# Substitutions in a minibinder against a LysM domain-containing protein

The target is a LysM domain-containing protein from a Clostridiales bacterium.

Target sequence: MKTALVCIDIYTVNEGDTLYSISEKYDVPVSLLMRINCIDDPYNLRIGTKLCIPGTEEQLPGNRPEPYKTHTVIPGDTLYLIAKKHGIKLDSLMRANPDIDPYNLLIGTELRIPG

Starting binder: SLSPEDLKEFVVHFIQNLAAEVRADPADPALARHAAEIRREHMRLMGGGPGRPLPPMTEADAAEMRRVIERVLRESPRVRRIYERSLAEFLRNQ

Co-folded model of the target and the binder:
């Protein structure tokens, strides 16, 4: 019986991050981060990449945390309208989603909403 | 007319509406070409790239951006309709 791993956080890669720095921050082995996130090259970690931080239910704070806030792009959305809907600046939304092509926003894209 | 700062944000909104129309209608290559012209000019002026903040838009940059948009609007009634819708949406959400 496999122990169930859950995403105890969804981490967005920032400037200067490495898998080693993220591994140290969350106390999760680099090898596990790579396997869970299907990463083949630990040195090609793009800013804005969303990483599942694996853990067990015991590692959740008291109760299962709510997922971090996201927005799934629907027809008619633009980054400007999404930013307005969530009460944030357009620039902040773009910085929070650095892997998203701001010139070609596809339906179904999952955006991180900065808080 | 929009201030340079408003134009900066408006053009992102407008470009995304154009891209959606291009995806919905692949049988109109003129639409795709016009959308690419506007996208390219915005990228040139703003140094566009994933995750990079948009630099302030100067009056000179705004003038160049308006000139390209105005030319495309004269050439394409379809792009003009998308522009008008995008502008109405933008102003409503100011």
């Amino acid at each position: 019986m496999k122990t169930a791993l859950v995403c105890i956080d969804i981490y967005t890669v920032n400037e200067g991050d490495t898998l080693y720095s993220i591994s140290e921050k969350y106390d999760v082995p680099v090898s596990l981060l790579m396997r869970i996130n299907c990463i083949d090259d630990p040195y090609n970690l793009r800013i804005g990449t969303k990483l599942c931080i694996p853990g067990t239910e015991e590692q959740l704070p008291g109760n299962r945390p709510e997922p971090y806030k996201t927005h799934t792009v629907i027809p008619g959305d633009t980054l400007y309208l999404i930013a307005k809907k969530h009460g944030i600046k357009l620039d902040s939304l773009m910085r929070a989603n650095p892997d998203i092509d701001p010139y070609n926003l596809l339906i179904g894209t999952e955006l991180r909403i900065p808080g | 007319s929009l201030s340079p700062e408003d134009l900066k944000e408006f053009v992102v909104h407008f470009i995304q509406n154009l891209a959606a129309e291009v995806r919905a209608d692949p049988a109109d290559p003129a639409l795709a070409r016009h959308a690419a012209e506007i996208r390219r000019e915005h990228m040139r002026l703003m140094g566009g790239g994933p995750g990079r903040p948009l630099p302030p838009m100067t009056e000179a940059d705004a003038a160049e951006m308006r000139r390209v948009i105005e030319r495309v609007l004269r050439e394409s009634p379809r792009v003009r309709r998308i522009y008008e819708r995008s502008l109405a949406e933008f102003l409503r959400n100011q």

All structures and binding outcomes here are computer predictions, not measurements.

## Helix 1 and its neighbors

Do N17L, R23Q and F90I together strengthen the binder's hold on the target? No, predicted binding is far weaker, and the starting design remains the reference, the best design so far. In it, binder R23 hydrogen-bonds to target N104 and the backbone of L105, and rests against L106. Binder F90 lies against target Y80 and bonds to it through its backbone, while binder N17 only grazes target T78. Shortening the arginine and removing the aromatic ring could each cost contacts, but the mutant cannot be placed reliably enough to tell.

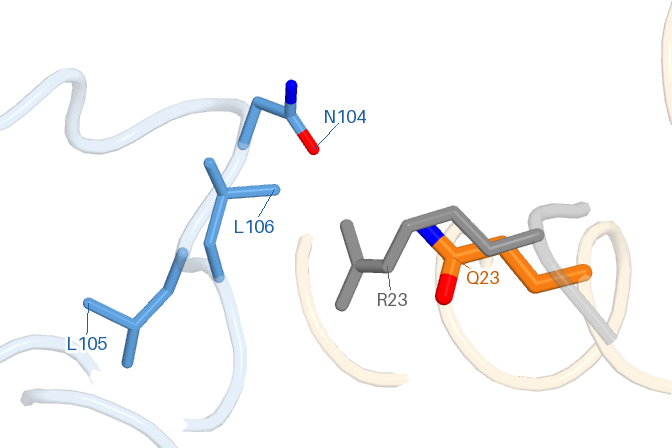
R23Q is shown with target N104, L105 and L106, with the old side chain gray, the new one orange and the target's residues blue. Here and below, any dashes link polar atoms that lie close in one sampled model; the description keeps to bonds found in a majority of the models.

If we swap in H13N and E89N, does the binder hold on any differently? Yes, it is predicted to lose much of its hold. Binder H13 hydrogen-bonds to target T78 and fits against T78, Y80 and L81, whereas binder E89 has no lasting contact. Asparagine can form hydrogen bonds but lacks histidine's ring, which makes H13N the likelier cause. That is an inference, since the substitutions come together and the mutant has no dependable pose.

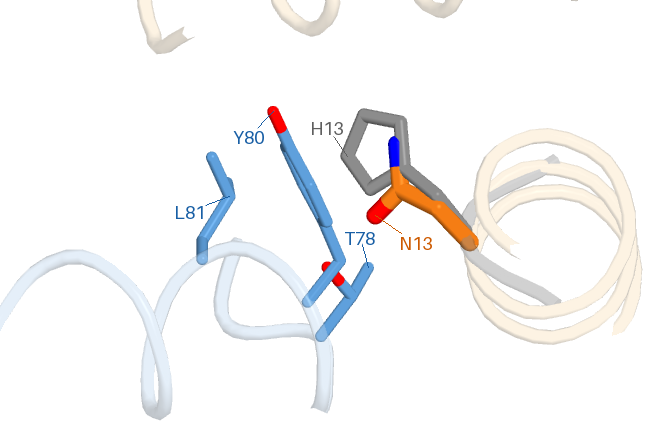
H13N is shown with target T78, Y80 and L81, the mutant laid onto the reference pose.

How does V12L alter the interaction? The modelled interaction is enhanced, and V12L is carried into the new reference. Valine at this helix 1 position touches target L90, while leucine reaches target P102 and Y103. Binder P53 also gains contact with target D91. The extra carbon probably lets the side chain fill more of the space beside the two rings while keeping it nonpolar.

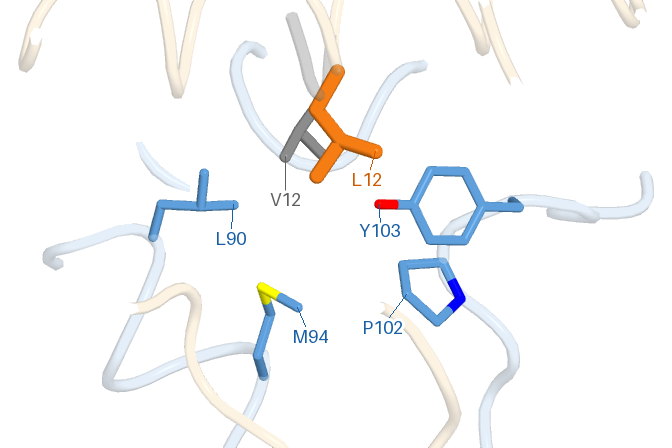
V12L is shown with target L90, M94, P102 and Y103.

Do L12M, Q16W and G48A strengthen binding? No, computed binding becomes far weaker. Binder Q16 hydrogen-bonds to the backbone at target L79 and P102. Tryptophan keeps the P102 bond and adds contact with target D77 but loses the L79 bond, plausibly because its ring can donate a hydrogen bond but cannot also accept one as an amide does. Binder R23 loses its bond to target L105 too. Binder M12 adds contact with target L90, and A48 in the loop gives up glycine's faint touch on target Y103. No single substitution can be blamed.

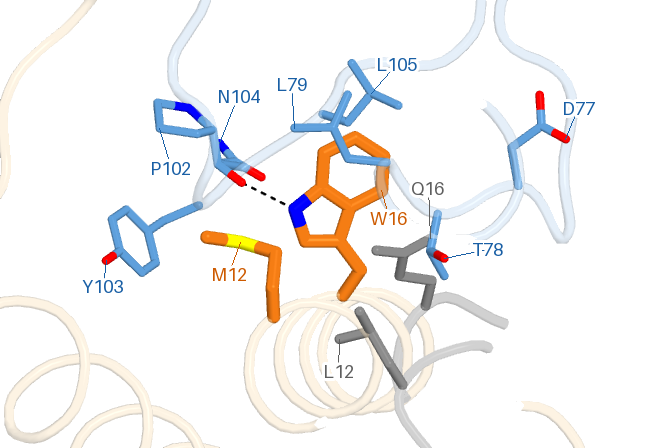
Q16W and L12M are shown with target D77, T78, L79, P102, Y103, N104 and L105.

With L12M, R23I and M43I, does the binder hold on differently? Yes, its predicted hold weakens. Binder M12 again touches target L90, P102 and Y103, and I43 on helix 2 keeps methionine's contact with Y103. The clearest change is at binder position 23, where short, nonpolar isoleucine makes none of arginine's contacts with target N104, L105 and L106. Binder P53 also leaves target R95. The lost hydrogen bonds may matter, though this mutant does not isolate them.

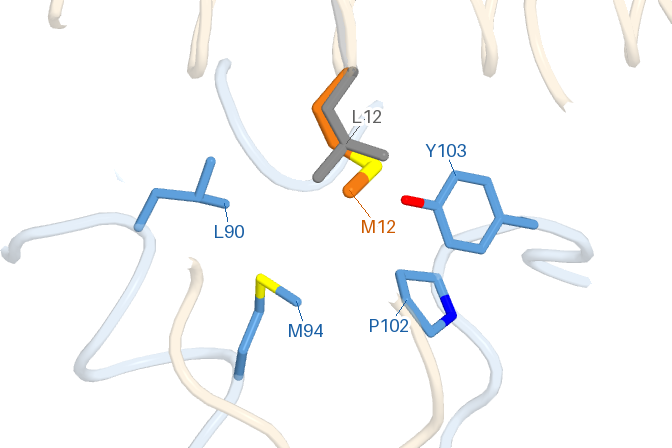
L12M is shown with target L90, M94, P102 and Y103, the old binder laid onto the new pose.

What do N17Q, G48V and F90V do to the interaction? It is predicted to diminish. Binder V90 on helix 4 still touches target Y80, but the backbone hydrogen bond is gone. The binder shifts, and its N93 loses Y80 as well. Binder Q17 skims target T78 as asparagine did, and V48 makes no lasting contact. A smaller side chain may support the tyrosine less well, although valine could also restrict the glycine-rich loop.

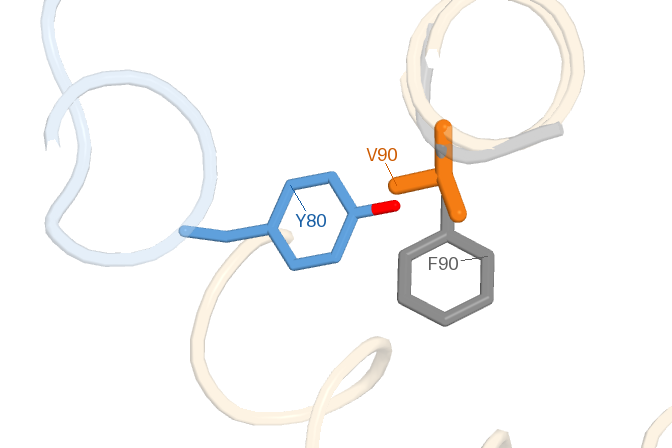
F90V is shown with target Y80.

Do Q16S and R52W tighten binding? No, it is expected to be far weaker. Binder S16 retains contact with target T78 but loses L79, L105 and the hydrogen bonds to the L79 and P102 backbone. In the loop, binder W52 only brushes target I10 and M94, little more than arginine did. The likely explanation is that serine, though polar, is too short to bridge the target's backbone groups.

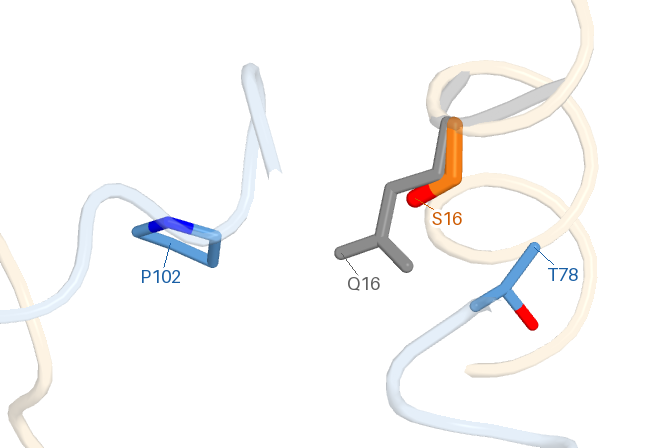
Q16S is shown with target T78 and P102, the old binder laid onto the new pose.

## Helix 2 and the loop around target Y103

If we swap in H42F and P55G, does the hold change? Yes, the binder is predicted to hold on better, and both substitutions join the reference. Binder F42 gives up histidine's hydrogen bond to target Y103 but still lies against it, and the backbone of binder G47 now bonds to that tyrosine. Binder position 55 has no steady contact either way, while nearby P53 loses target D91 and R95. Phenylalanine may be the better nonpolar partner for the ring, or glycine may let the loop settle differently.

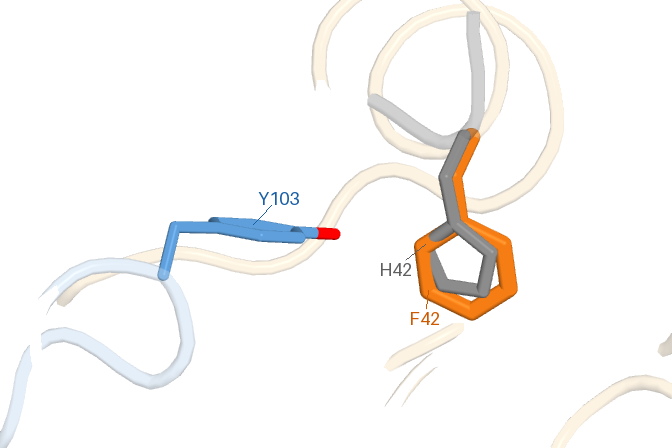
H42F is shown with target Y103.

How do F42L and G49T alter the interaction? In the model it is diminished. Binder L42 still touches target Y103, but I15 no longer does, and the G47 hydrogen bond disappears. Binder G49 lightly skirts target I100 through Y103, whereas threonine makes no steady contact. The loop rearranges, with binder G51 switching its backbone bond from target P98 to I100 and P53 regaining target R95. Either the lost ring or the added bulk in the loop could be responsible.

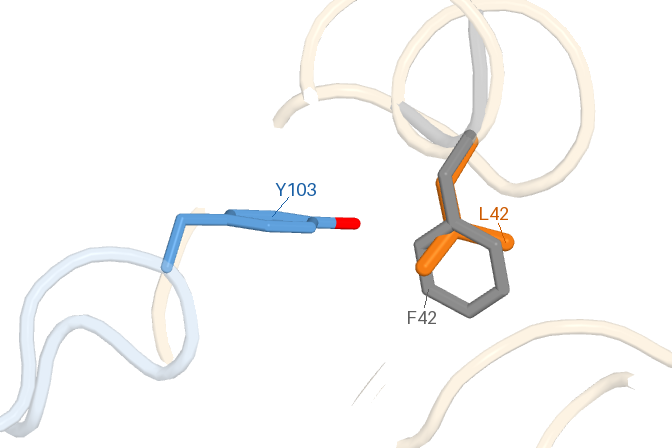
F42L is shown with target Y103.

Do A27G, R39Q and M43R strengthen binding? Yes, predicted binding improves, and all three are carried forward. Binder Q39 and R43 lie against target Y103 as their predecessors did, and loop position 27 stays out of contact. In effect, an arginine moves one turn along helix 2, where it may sit better against the aromatic ring. The contacts do not explain the gain, however, since binder L12 and I15 lose target Y103 and Q16 loses target L105. In this reference, binder L12 rests on target M94.

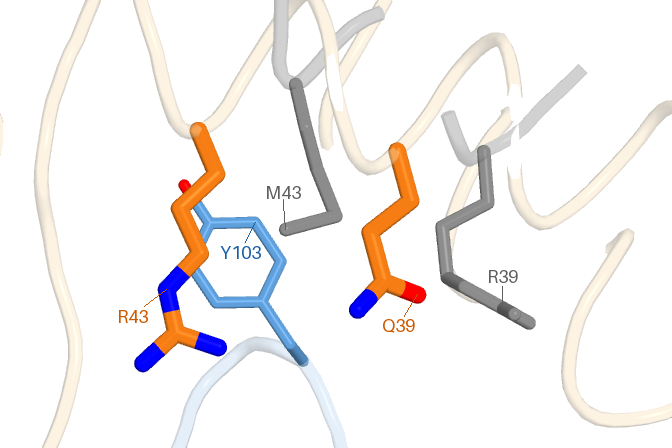
R39Q and M43R are shown with target Y103.

## Helices 1 and 4 beside target T78, Y80 and M94

Does the binder hold on differently with Q16T and N93H? Yes, it is predicted to lose some hold. Binder H93 keeps asparagine's contacts with target Y80 and K84 and adds L81. Binder T16, like serine earlier, touches only target T78 and cannot reach the backbone of L79 or P102. Every replacement of Q16 so far loses the L79 bond and fares worse, which points to a need for glutamine, although each comes with other substitutions.

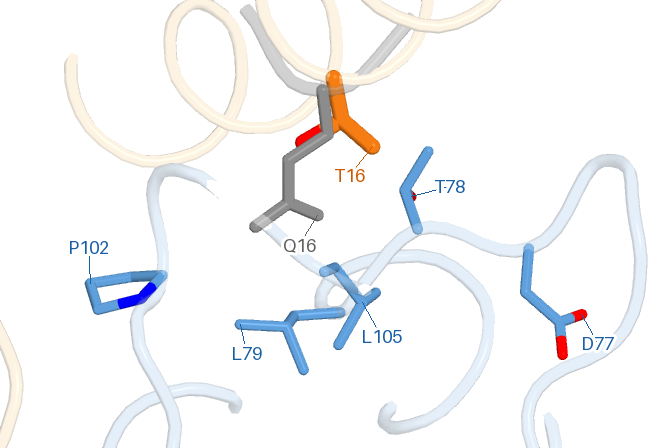
Q16T is shown with target D77, T78, L79, P102 and L105.

What effect do L12W and E89W have on the interaction? The computed interaction is greatly diminished, and no trustworthy pose emerges. In the reference, binder L12 meets target M94, while E89 just brushes target Y80 and L81. Tryptophan may be too large for the space that leucine occupies, but a second bulky ring on helix 4 could also contribute.

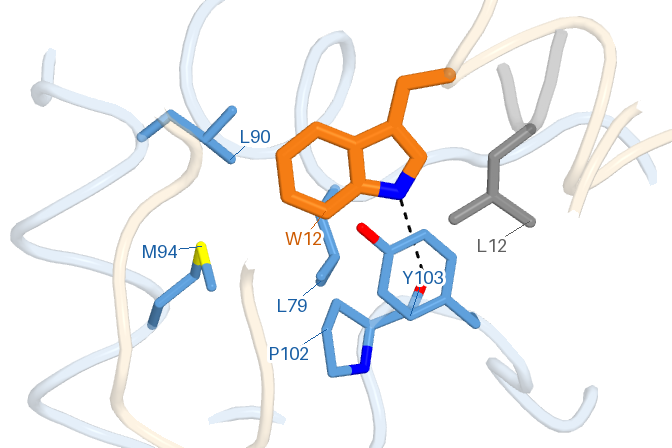
L12W is shown with target L79, L90, M94, P102 and Y103.

Does R23A strengthen binding? No, predicted binding stays about the same, and the reference keeps R23. By now this binder arginine only grazes target N104 and L105, so alanine, which makes no steady contact, removes little. The hydrogen bonds of the starting design are already gone. This result therefore cannot say how much the arginine mattered in the earlier mutants.

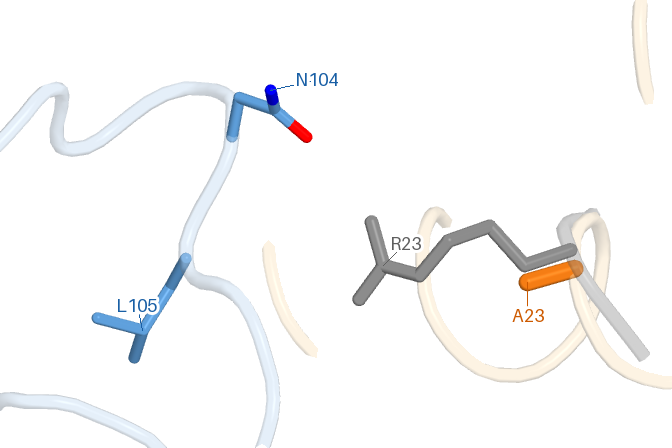
R23A is shown with target N104 and L105.

If we swap in L12A, is the hold any different? Yes, the modelled hold is far weaker. Alanine loses leucine's contact with target M94 and scarcely reaches target L90. The binder shifts, so that its K8 forms a salt bridge with target D91, its E9 moves from target L90 to Y80, and its Q16 regains target L105. These new contacts do not compensate. Together with V12L, this single substitution suggests that position 12 needs enough nonpolar bulk to seat helix 1.

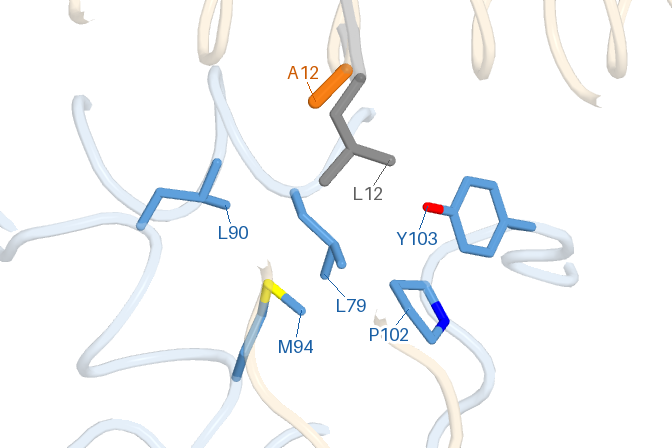
L12A is shown with target L79, L90, M94, P102 and Y103.

How does E89F alter the interaction? It is predicted to diminish. Binder E89 lightly touches target Y80 and L81, and phenylalanine makes no steady contact at all. So small a change in contacts does not explain the loss. A charged side chain may simply suit this peripheral position better than a greasy ring with no partner.

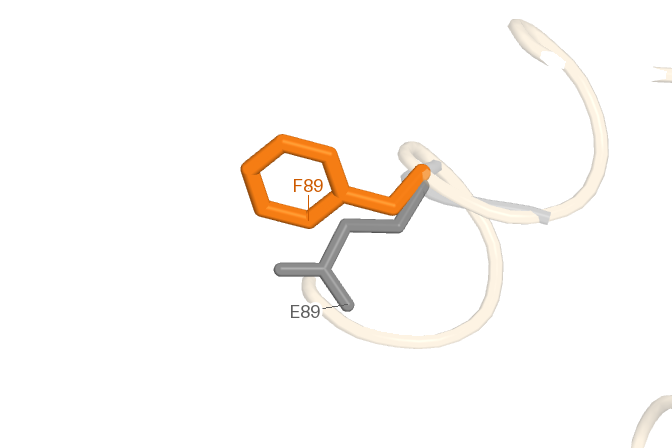
E89F is shown with the old binder laid onto the new pose and no target residue close enough to draw.

Do K8Y, R43Q and F90G improve binding? No, it is predicted to be far weaker, with no reliable placement of the binder. In the reference, binder K8 is at the edge of contact with target D91, R43 lies against target Y103, and F90 against target Y80. The mutant removes two positive charges and the whole F90 side chain, and glycine may also loosen helix 4. Their separate effects cannot be told apart.

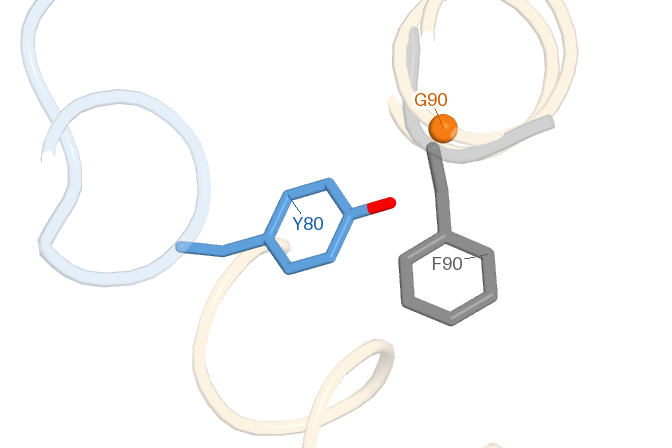
F90G is shown with target Y80, the mutant laid onto the reference pose.

With L12E and F90R, does the binder hold on differently? Yes, it is expected to lose much of its hold, and its pose is again uncertain. Both substitutions put charges where nonpolar binder residues meet the target, L12 at M94 and F90 at Y80. Burying a carboxylate beside methionine is probably costly, and arginine may be a poor stand-in for phenylalanine here.

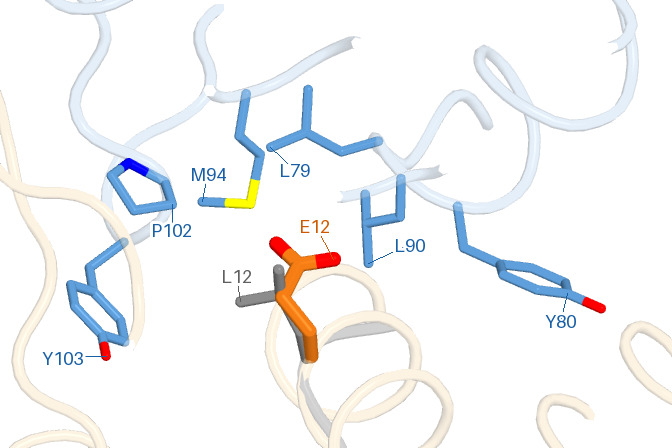
L12E is shown with target L79, Y80, L90, M94, P102 and Y103, the mutant laid onto the reference pose.

## The rim of the interface and target Y103

What do N17Y, R23L and G47V do to the interaction? The predicted interaction is greatly diminished. Binder Y17 still only skims target T78, L23 has no steady contact, and V47 loses glycine's backbone hydrogen bond to target Y103. As the binder shifts, its P50 leaves target D101 and its N93 leaves target K84. Binder P53, E89 and Q94 gain contacts with target R95, L81 and Y80, respectively. Since R23A changes little, G47V is a reasonable suspect, as valine cannot adopt many of glycine's backbone shapes, but N17Y is not ruled out.

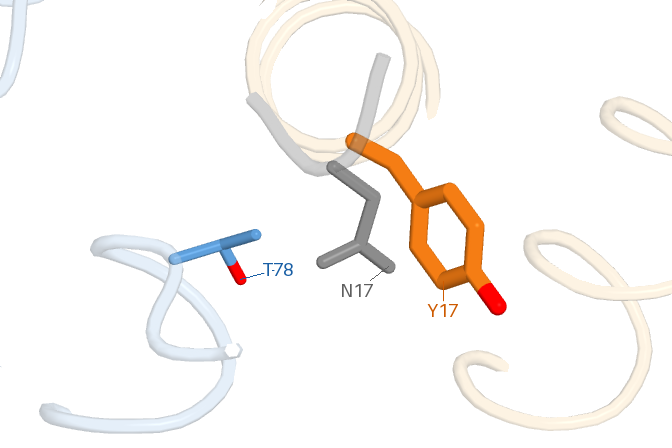
N17Y is shown with target T78.

Do E9L and Q39R strengthen binding? No, computed binding gets weaker, and neither is kept. Binder L9 touches target L90 as glutamate did, R39 touches target Y103 as glutamine did, and binder R23 regains target L106. These contacts do not account for the decline. Restoring R39 beside R43 might crowd positive charges on helix 2, or the lost charge of E9 might matter.

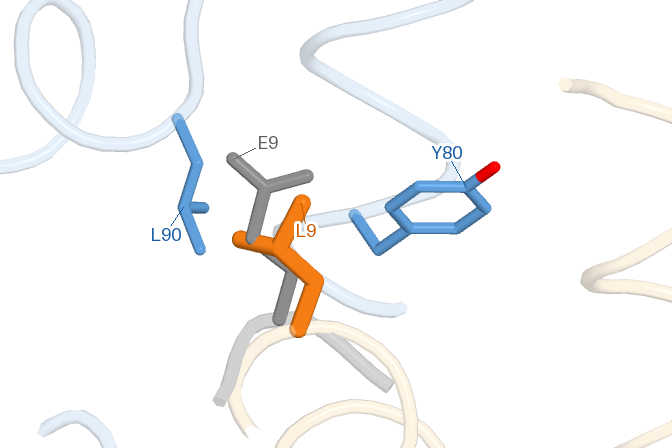
E9L is shown with target Y80 and L90.

## What this target wants from a binder

The best design overall carries V12L, A27G, R39Q, H42F, M43R and P55G. Its predicted binding is far better than that of the starting design, and its interface is modelled with confidence.

Final binder: SLSPEDLKEFVLHFIQNLAAEVRADPGDPALARHAAEIQREFRRLMGGGPGRPLGPMTEADAAEMRRVIERVLRESPRVRRIYERSLAEFLRNQ

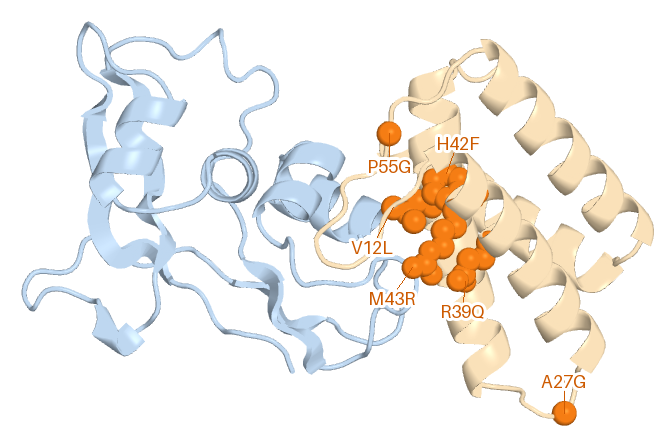
The final complex is shown with the target pale blue, the binder pale orange and the side chains that differ from the start as orange spheres.

On helix 1, the predictions favor a medium-sized nonpolar side chain at binder position 12, beside target M94. Leucine beats valine and is far ahead of alanine, the best-isolated lesson here. They also favor H13, whose ring meets target T78, Y80 and L81, and Q16, whose amide reaches the backbone of target L79 and P102.

Around target Y103, the favored binder arrangement is Q39, aromatic F42 and R43, followed by a glycine-rich loop. There, the backbone of G47 bonds to Y103 and that of G51 to target P98. On helix 4, aromatic F90 is favored against target Y80, with N93 alongside. Most of these preferences are inferred from mutants with several substitutions.

Binder R23 appears dispensable in the final design. The predictions argue against a tiny side chain at binder position 12 and against phenylalanine at 89. Less directly, they disfavor a very bulky or charged residue at 12, shortening Q16, removing the rings of H13, F42 or F90, and putting branched side chains in place of G47, G48 or G49.